Variants of a minibinder against a bacterial pentapeptide repeat protein

The binder covered a broad surface of a bacterial pentapeptide repeat-containing protein, made up almost entirely of loops, where hydrophobic side chains and glycines lay among acidic and basic residues. All structures and binding changes here were computed predictions, not measurements.

Target sequence: MKRTILVFLSFWLSTIAWAFNQAHFDRLMQTKRCLECDLADMNLRNENLKGAVLVDSNLQRANLWDVDLQIAFLQRVNFQRAYLQGAKLMGADMRSASFQGADLRGANLENANLQGANFDGANLEKAQLTGALMLGAKLCNTVMPDGHVEYSGCILTGQ

Starting binder sequence: MNPAELTELELELFDAVDRLLKRIVGARRSGIEPDPEDVRRLYALLEEFHDRAERRIEAERRAA

This is the structural model for those sequences.
């Protein structure tokens, strides 16, 4: 009985979360603006989102393969474990964004603002970083554009 | 193209940033060192564009 109720509540909560997630996706597609949105697991592959506003949004595990996010407002966006292969991020503002475990292979980050961004466990192999602002970015267990793994940003804490 | 419903001033800054970014990235792809003055202007314009837009976005967030 308790397991049946728990399974029903879990299904019901997932349905509600899906409905909000879809509404946020529709808003983004129609307006290119979605502040504090839940877009986790969404498929945005190849979308034209140049100049889009996604500040404080959740894009965990989203498919962003070849997305155009040039000059976008991506401050504090959660890109954890997102698929950003080939993404165009030139000139984007990604201050304090999280790319933990994200796949950024071949992404173009030229002249992007990455100050305070977290790249722990991210893959930047063949990414283009020329002119990017990276002061305060975390680089722990990060595959760098040349393929070497960077450990300089690793911090041993009780966390 | 009017991404994210930008104001007229923000659109002017966006267009200027876009032109400079294309010139700088295009130079690198052609193996040409970009003009250092263009790089300096790009950083200045990006800062101004993002600061103006961020203030407006934050004001809209508080009004919502």
């Amino acid at each position: 009985m308790k397991r049946t109720i728990l399974v029903f509540l879990s299904f019901w909560l997932s349905t509600i979360a899906w409905a909000f997630n879809q509404a946020h996706f529709d808003r983004l597609m129609q307006t290119k603006r979605c502040l504090e949105c839940d877009l986790a697991d969404m498929n945005l592959r190849n979308e034209n989102l140049k100049g889009a506003v996604l500040v404080d949004s959740n894009l965990q595990r989203a498919n962003l393969w070849d997305v155009d996010l040039q000059i976008a407002f991506l401050q504090r966006v959660n890109f954890q474990r997102a698929y950003l292969q080939g993404a165009k991020l030139m000139g984007a503002d990604m201050r304090s964004a999280s790319f933990q475990g994200a796949d950024l292979r071949g992404a173009n980050l030229e002249n992007a603002n990455l100050q305070g961004a977290n790249f722990d466990g991210a893959n930047l192999e063949k990414a283009q970083l020329t002119g990017a602002l990276m002061l305060g970015a975390k680089l722990c267990n990060t595959v760098m554009p040349d393929g070497h793994v960077e450990y300089s940003g690793c911090i041993l804490t009780g966390q | 193209m009017n991404p994210a419903e930008l104001t007229e001033l923000e659109l002017e800054l966006f267009d200027a940033v876009d032109r400079l970014l294309k010139r700088i990235v295009g130079a690198r792809r052609s193996g040409i060192e970009p003009d250092p003055e263009d790089v300096r202007r790009l950083y200045a314009l990006l800062e101004e564009f993002h600061d103006r837009a961020e203030r407006r976005i934050e004001a809209e967030r508080r009004a919502a």

The 64-residue binder laid two helices on this surface. From the first, F14, V17 and L21 gathered around target I71, while from the second, F49, H50 and A53 met target F73. Salt bridges joined binder D18 to target K50, binder R28 to target E110 and binder E60 to target R33, among others. Each trial was made on, and compared with, the current lead, the best design up to that point.

Trial 1, I24S in the first helix, was disfavored by the calculation. The isoleucine had only grazed target N111, and the variant could not be placed reliably on the target. So faint a contact did not explain the loss.

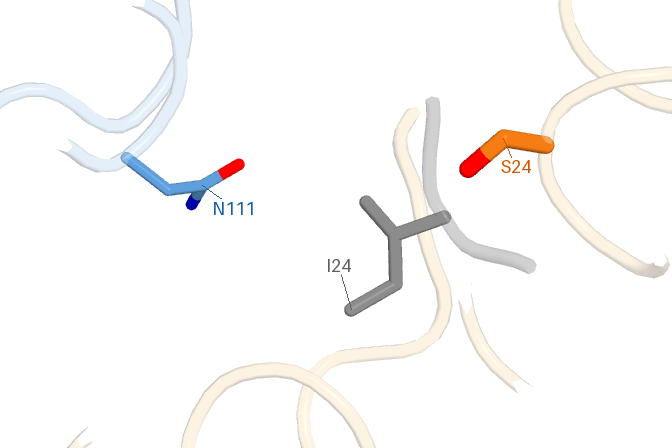
I24S beside target N111, overlaid on the earlier pose, with the old side chain gray, the new one orange and target residues blue. Dashes in these pictures mark polar contacts in a single prediction; some don't hold up in repeat predictions, and the text doesn't count them.

In trial 2, E60Q in the second helix had a negative predicted effect. The glutamate had paired with target R33, and the variant had no dependable pose. Glutamine is similar in size but neutral, which suggested that the charge mattered.

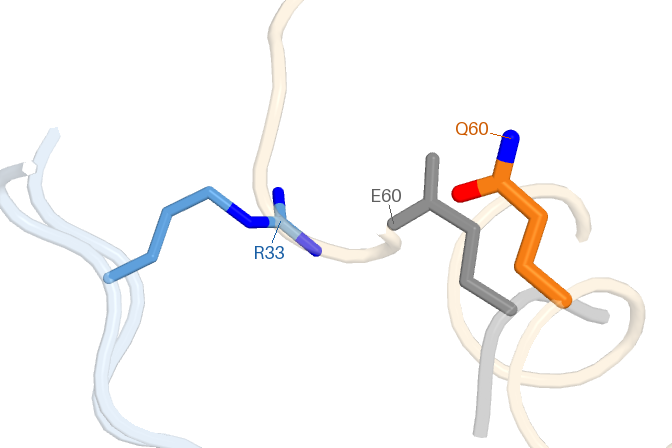
E60Q and target R33, with the variant laid onto the earlier pose.

Trial 3 combined F14L and R56D, one in each helix, and was disfavored. Binder F14 had rested against target K50 and I71, while binder R56 had sat near the like-charged target R33. An aspartate might have relieved that repulsion, but the variant's placement was uncertain, and neither mutation could be judged alone.

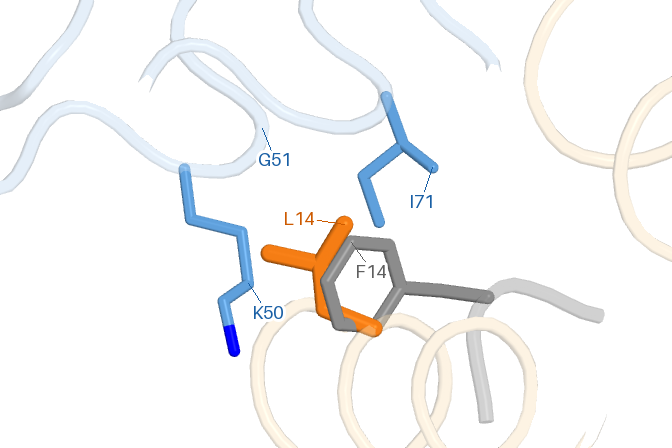
F14L with target K50, G51 and I71.

The predicted effect of trial 4, I57W with R61E late in the second helix, was negative. Binder I57 had touched target L35 and V53, and binder R61 had formed salt bridges with target E36 and D56. No clear pose emerged. Tryptophan's bulk, the reversed charge or both could have been responsible.

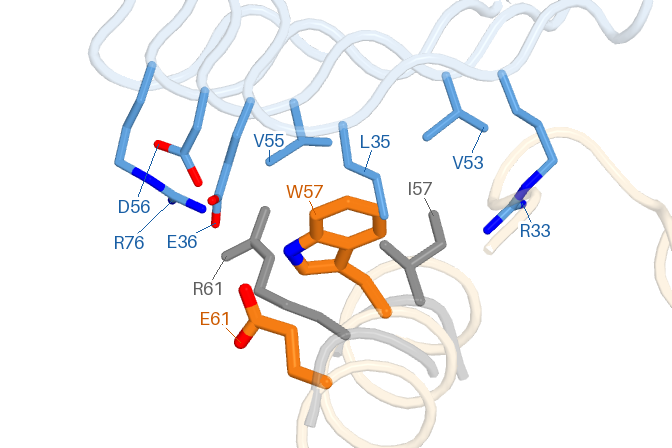
I57W and R61E on the earlier pose, with target residues including L35, E36, V53 and D56.

Trial 5, I24V, was strongly favored by the calculation and became the current lead. Valine brushed target N111 just as isoleucine had, so the contacts left the gain unexplained. Given the result with serine, this position may have suited a side chain that was compact yet still hydrophobic.

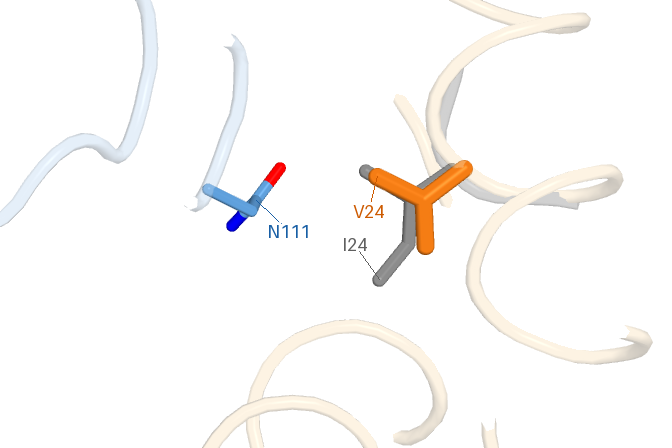
I24V beside target N111.

In trial 6, the calculation strongly disfavored L46V in the second helix. The leucine had lain against target G91, and the variant could not be positioned with confidence. Valine branches right next to the backbone, which may have suited this part of the helix or interface poorly.

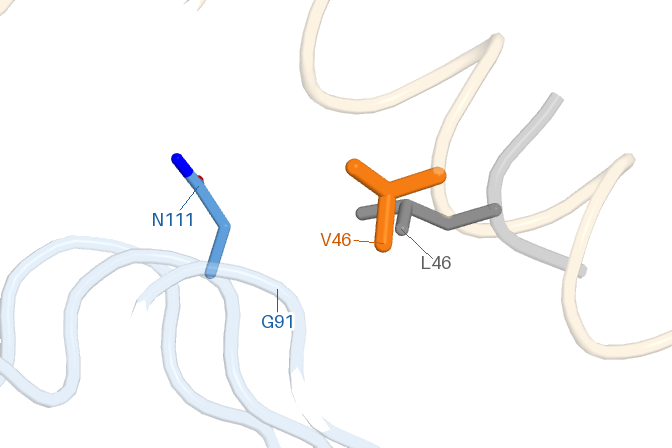
L46V with target G91 and N111.

L21P, in trial 7, had a large negative predicted effect. In the current lead, this leucine contacted target I71 and M90, whereas the variant had no reliable pose. Proline lacks the backbone hydrogen-bond donor that a helix uses, so it probably disturbed the first helix as well as removing hydrophobic contact.

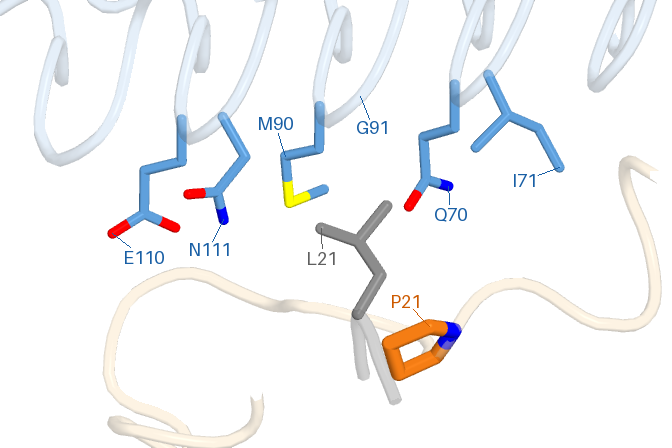
L21P among target Q70, I71, M90, G91, E110 and N111.

Trial 8 paired F14N with R28K in the first helix and was strongly disfavored. Binder F14 had covered target K50, G51 and I71. Binder R28 had made a salt bridge with target E110, hydrogen-bonded to target N111 and leaned on target T130. The variant's pose was unresolved, and the cost could have come from losing the aromatic ring, arginine's hydrogen-bonding geometry or both.

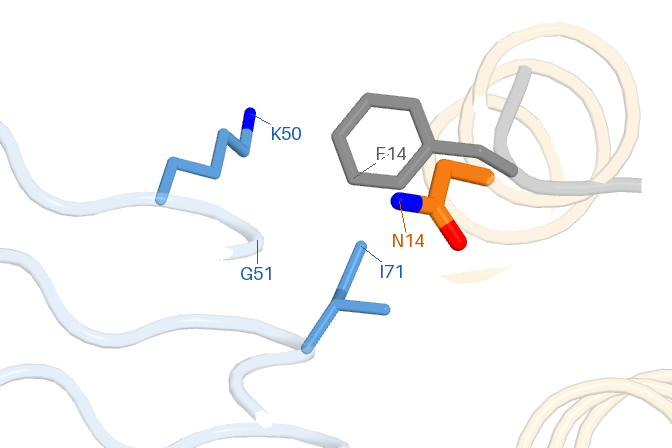
F14N superimposed on the earlier pose, with target K50, G51 and I71.

For trial 9, A4T in the N-terminal loop with Y43T in the second helix, the predicted effect was neutral, and neither was kept. Binder A4 had touched target V53, and binder Y43 had hydrogen-bonded to the backbone of target G131. Neither threonine held a consistent contact. Elsewhere, binder I57 reached target V55, while binder H50 left target F73. The original contacts of both mutated residues appeared dispensable.

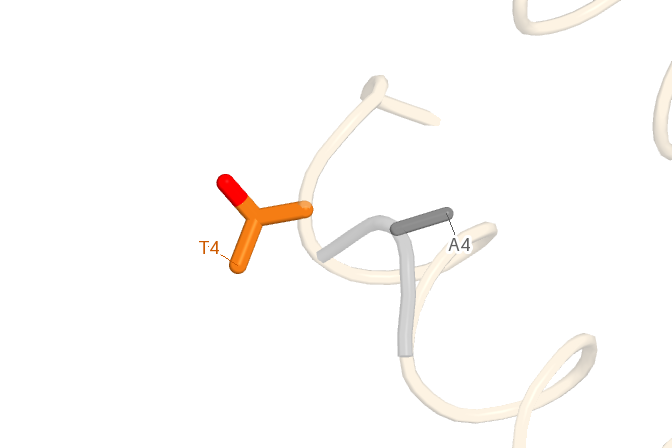
A4T, with the old binder laid onto the new pose and no target residue close enough to draw.

Trial 10, L46D, was strongly disfavored. The leucine's contact with target G91 gave way to an uncertain pose. A charge pressed against glycine would lose water without gaining a countercharge there, a plausible reason for the result.

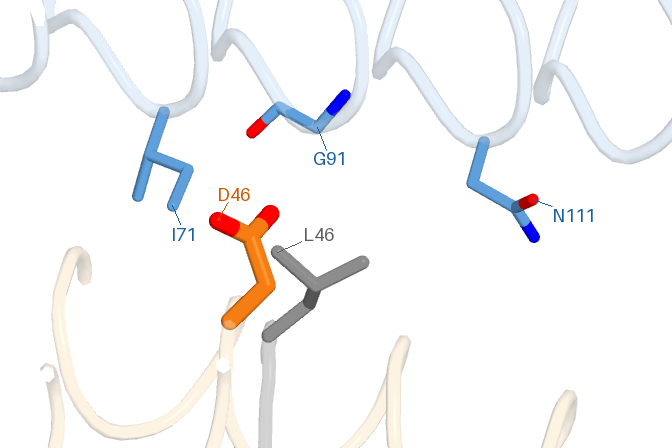
L46D overlaid on the earlier pose, with target I71, G91 and N111.

In trial 11, the predicted effect of R28Q was strongly negative. The arginine had engaged target E110, N111 and T130, and without it the binder found no dependable placement. Glutamine can form hydrogen bonds but is shorter and uncharged, so this single mutation pointed to a need for arginine's charge or reach.

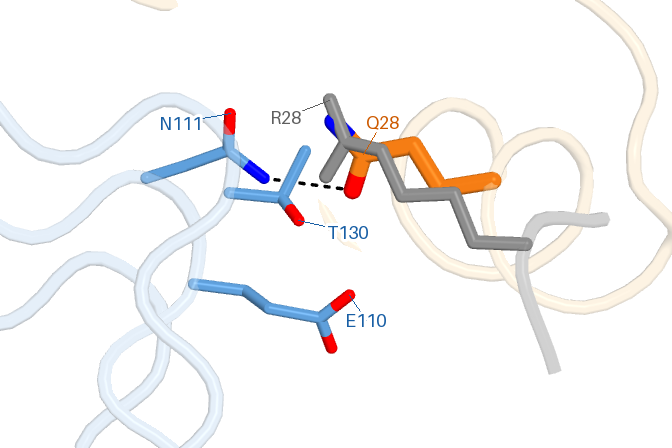
R28Q with target E110, N111 and T130.

Trial 12, L46S, was strongly favored and joined I24V in the current lead. Serine only skimmed target G91, but binder L21 now settled against that glycine, and binder E54 gained a hydrogen bond to target Q75. A small, neutral side chain may have let the surroundings fit more closely, without leucine's bulk, valine's branching or aspartate's charge. Two poor substitutions had not meant that the original residue was the best choice.

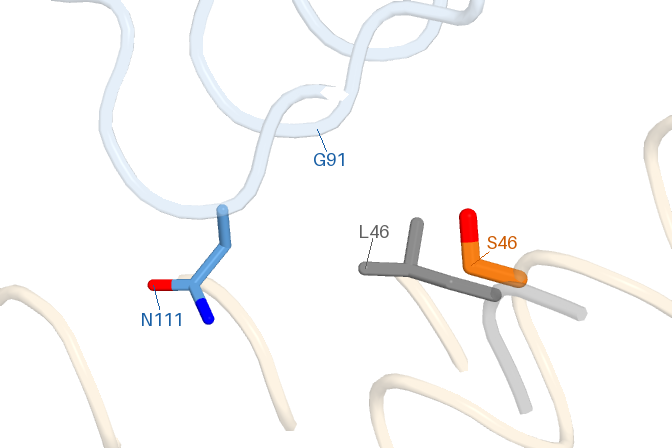
L46S with target G91 and N111.

The calculation disfavored D51R, made in the second helix in trial 13. The aspartate had formed a salt bridge with target R95, despite lying near target D93. Arginine made no lasting contact, perhaps because target R95 repelled it. Binder L21 also lost target G91, and binder E54 lost target Q75 and R76.

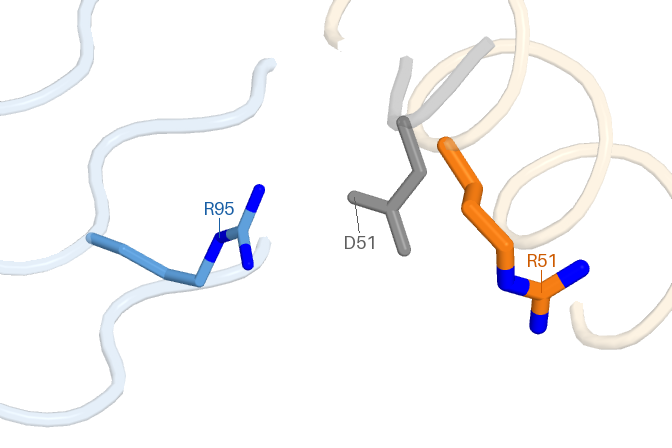
D51R beside target R95.

Trial 14 combined E5G in the loop with E54L in the second helix; the predicted effect was positive, and both were carried forward. Binder position 5 exchanged a glancing contact with target T31 for one with target R33. Binder E54 had bonded to target Q75 and R76 but lay near the like-charged target D93, whereas leucine nestled against target V55 and Q75. Binder E58 took over the salt bridge to target R76, and binder A4 left target V53. Added hydrophobic contact and less repulsion could explain the gain, although the glycine's share remained unknown.

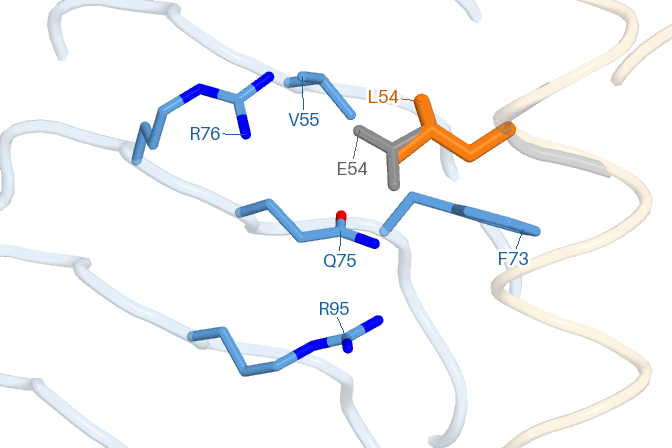
E54L among target V55, F73, Q75, R76 and R95.

E8P, in trial 15, made no appreciable difference to the calculation and was not kept. Neither residue held a contact with the target. The position lay near the start of the first helix, where proline is generally easier to accommodate than in the middle.

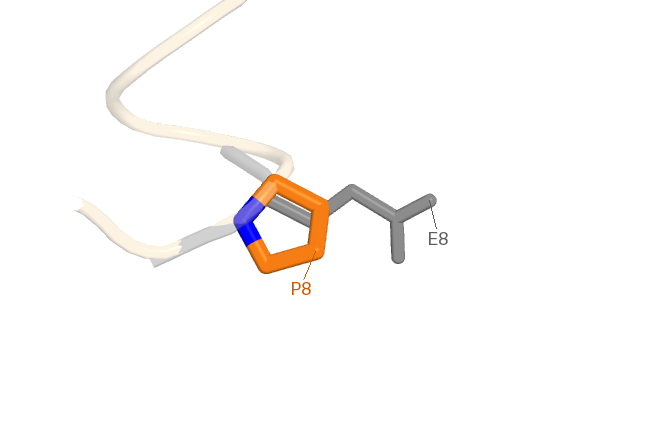
E8P, with no target residue near enough to be shown.

Trial 16, Y43R, had a neutral predicted effect, leaving the current lead unchanged. Arginine preserved the tyrosine's contact with target L133 but lost its hydrogen bond to the backbone of target G131. As in trial 9, that bond seemed to contribute little.

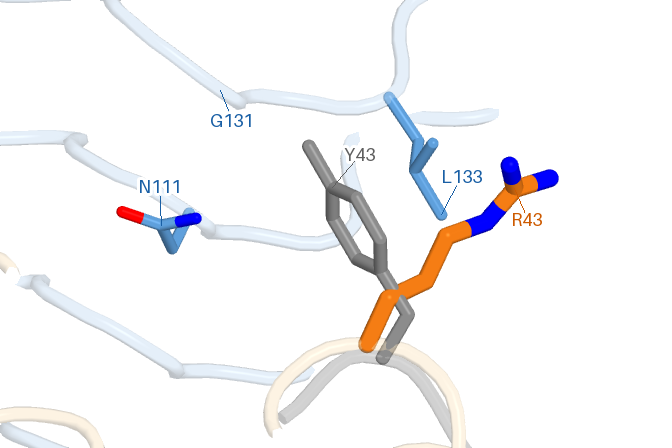
Y43R with target N111, G131 and L133.

In trial 17, F14N on its own was strongly disfavored. The ring had lain across target K50 and I71, and the variant could not be placed reliably. A short, polar asparagine presumably could not cover the isoleucine or the lysine's hydrocarbon stem. This isolated a cost that trial 8 had left ambiguous.

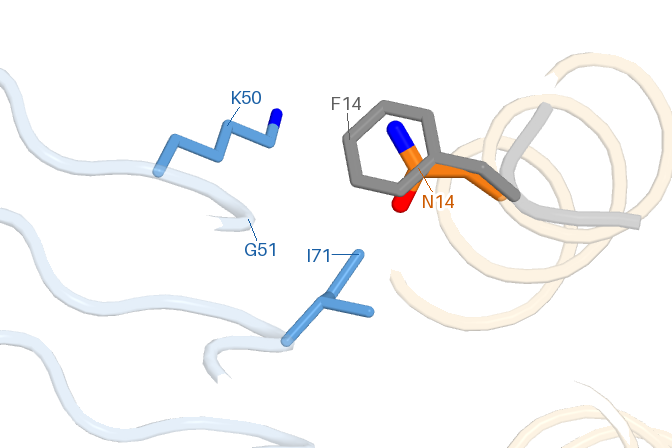
F14N laid onto the earlier pose, beside target K50, G51 and I71.

The predicted effect of trial 18, D18G with E60D, was strongly negative. Binder position 18 lost its salt bridge to target K50 and kept only a trace of contact with target I71. The shorter acid at binder position 60 no longer paired with target R33. Binder L54 and I57 also lost contact with target Q75 and L35, respectively. Either broken salt bridge, or glycine's tendency to loosen a helix, could have contributed.

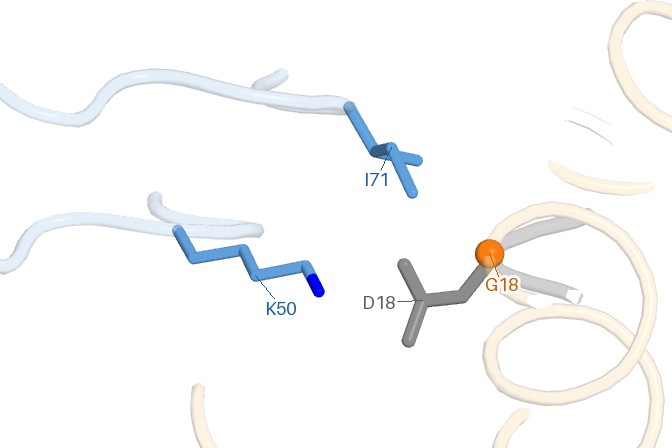
D18G with target K50 and I71.

Trial 19, L6F in the N-terminal loop, was favored by the calculation and was kept. Leucine had made no regular contact, but phenylalanine reached target V53 and F73. The larger ring probably helped by adding the loop to a hydrophobic patch that the second helix already used.

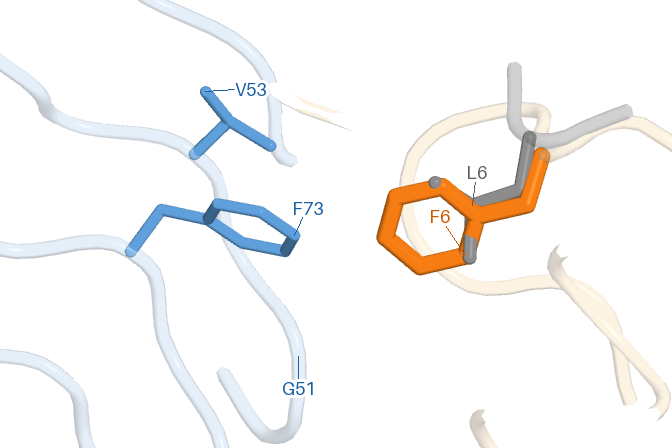
L6F with target G51, V53 and F73.

The best design overall carried E5G, L6F, I24V, L46S and E54L. It was strongly favored over the starting design, and its interface was predicted with confidence.

Final binder sequence: MNPAGFTELELELFDAVDRLLKRVVGARRSGIEPDPEDVRRLYALSEEFHDRALRRIEAERRAA

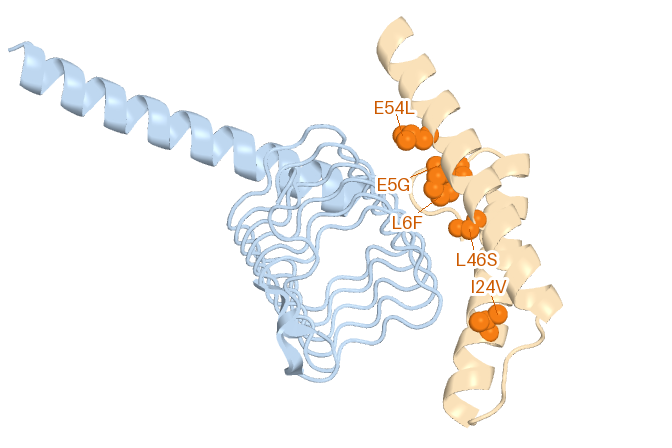
The whole final complex, with the target pale blue, the binder pale orange and side chains that differ from the start as orange spheres.

Against this target, the predictions favored hydrophobic cover over I71, F73, V53 and V55. On the binder, that meant an aromatic ring at position 14, leucine at 21 and phenylalanine at 6, along with leucine at 54, which was tested only together with glycine at 5. They also favored matched charges: binder R28 facing target E110, binder E60 facing target R33 and binder D51 facing target R95. Binder D18, I57 and R61 looked worth retaining, though that evidence came only from paired mutations.

Two binder positions did best with particular small residues, valine at 24 and serine at 46, while positions 4, 8 and 43 tolerated the changes tried. The predictions argued against asparagine at 14, proline at 21, serine at 24, valine or aspartate at 46, and neutralizing or reversing the charges at 28, 51 and 60.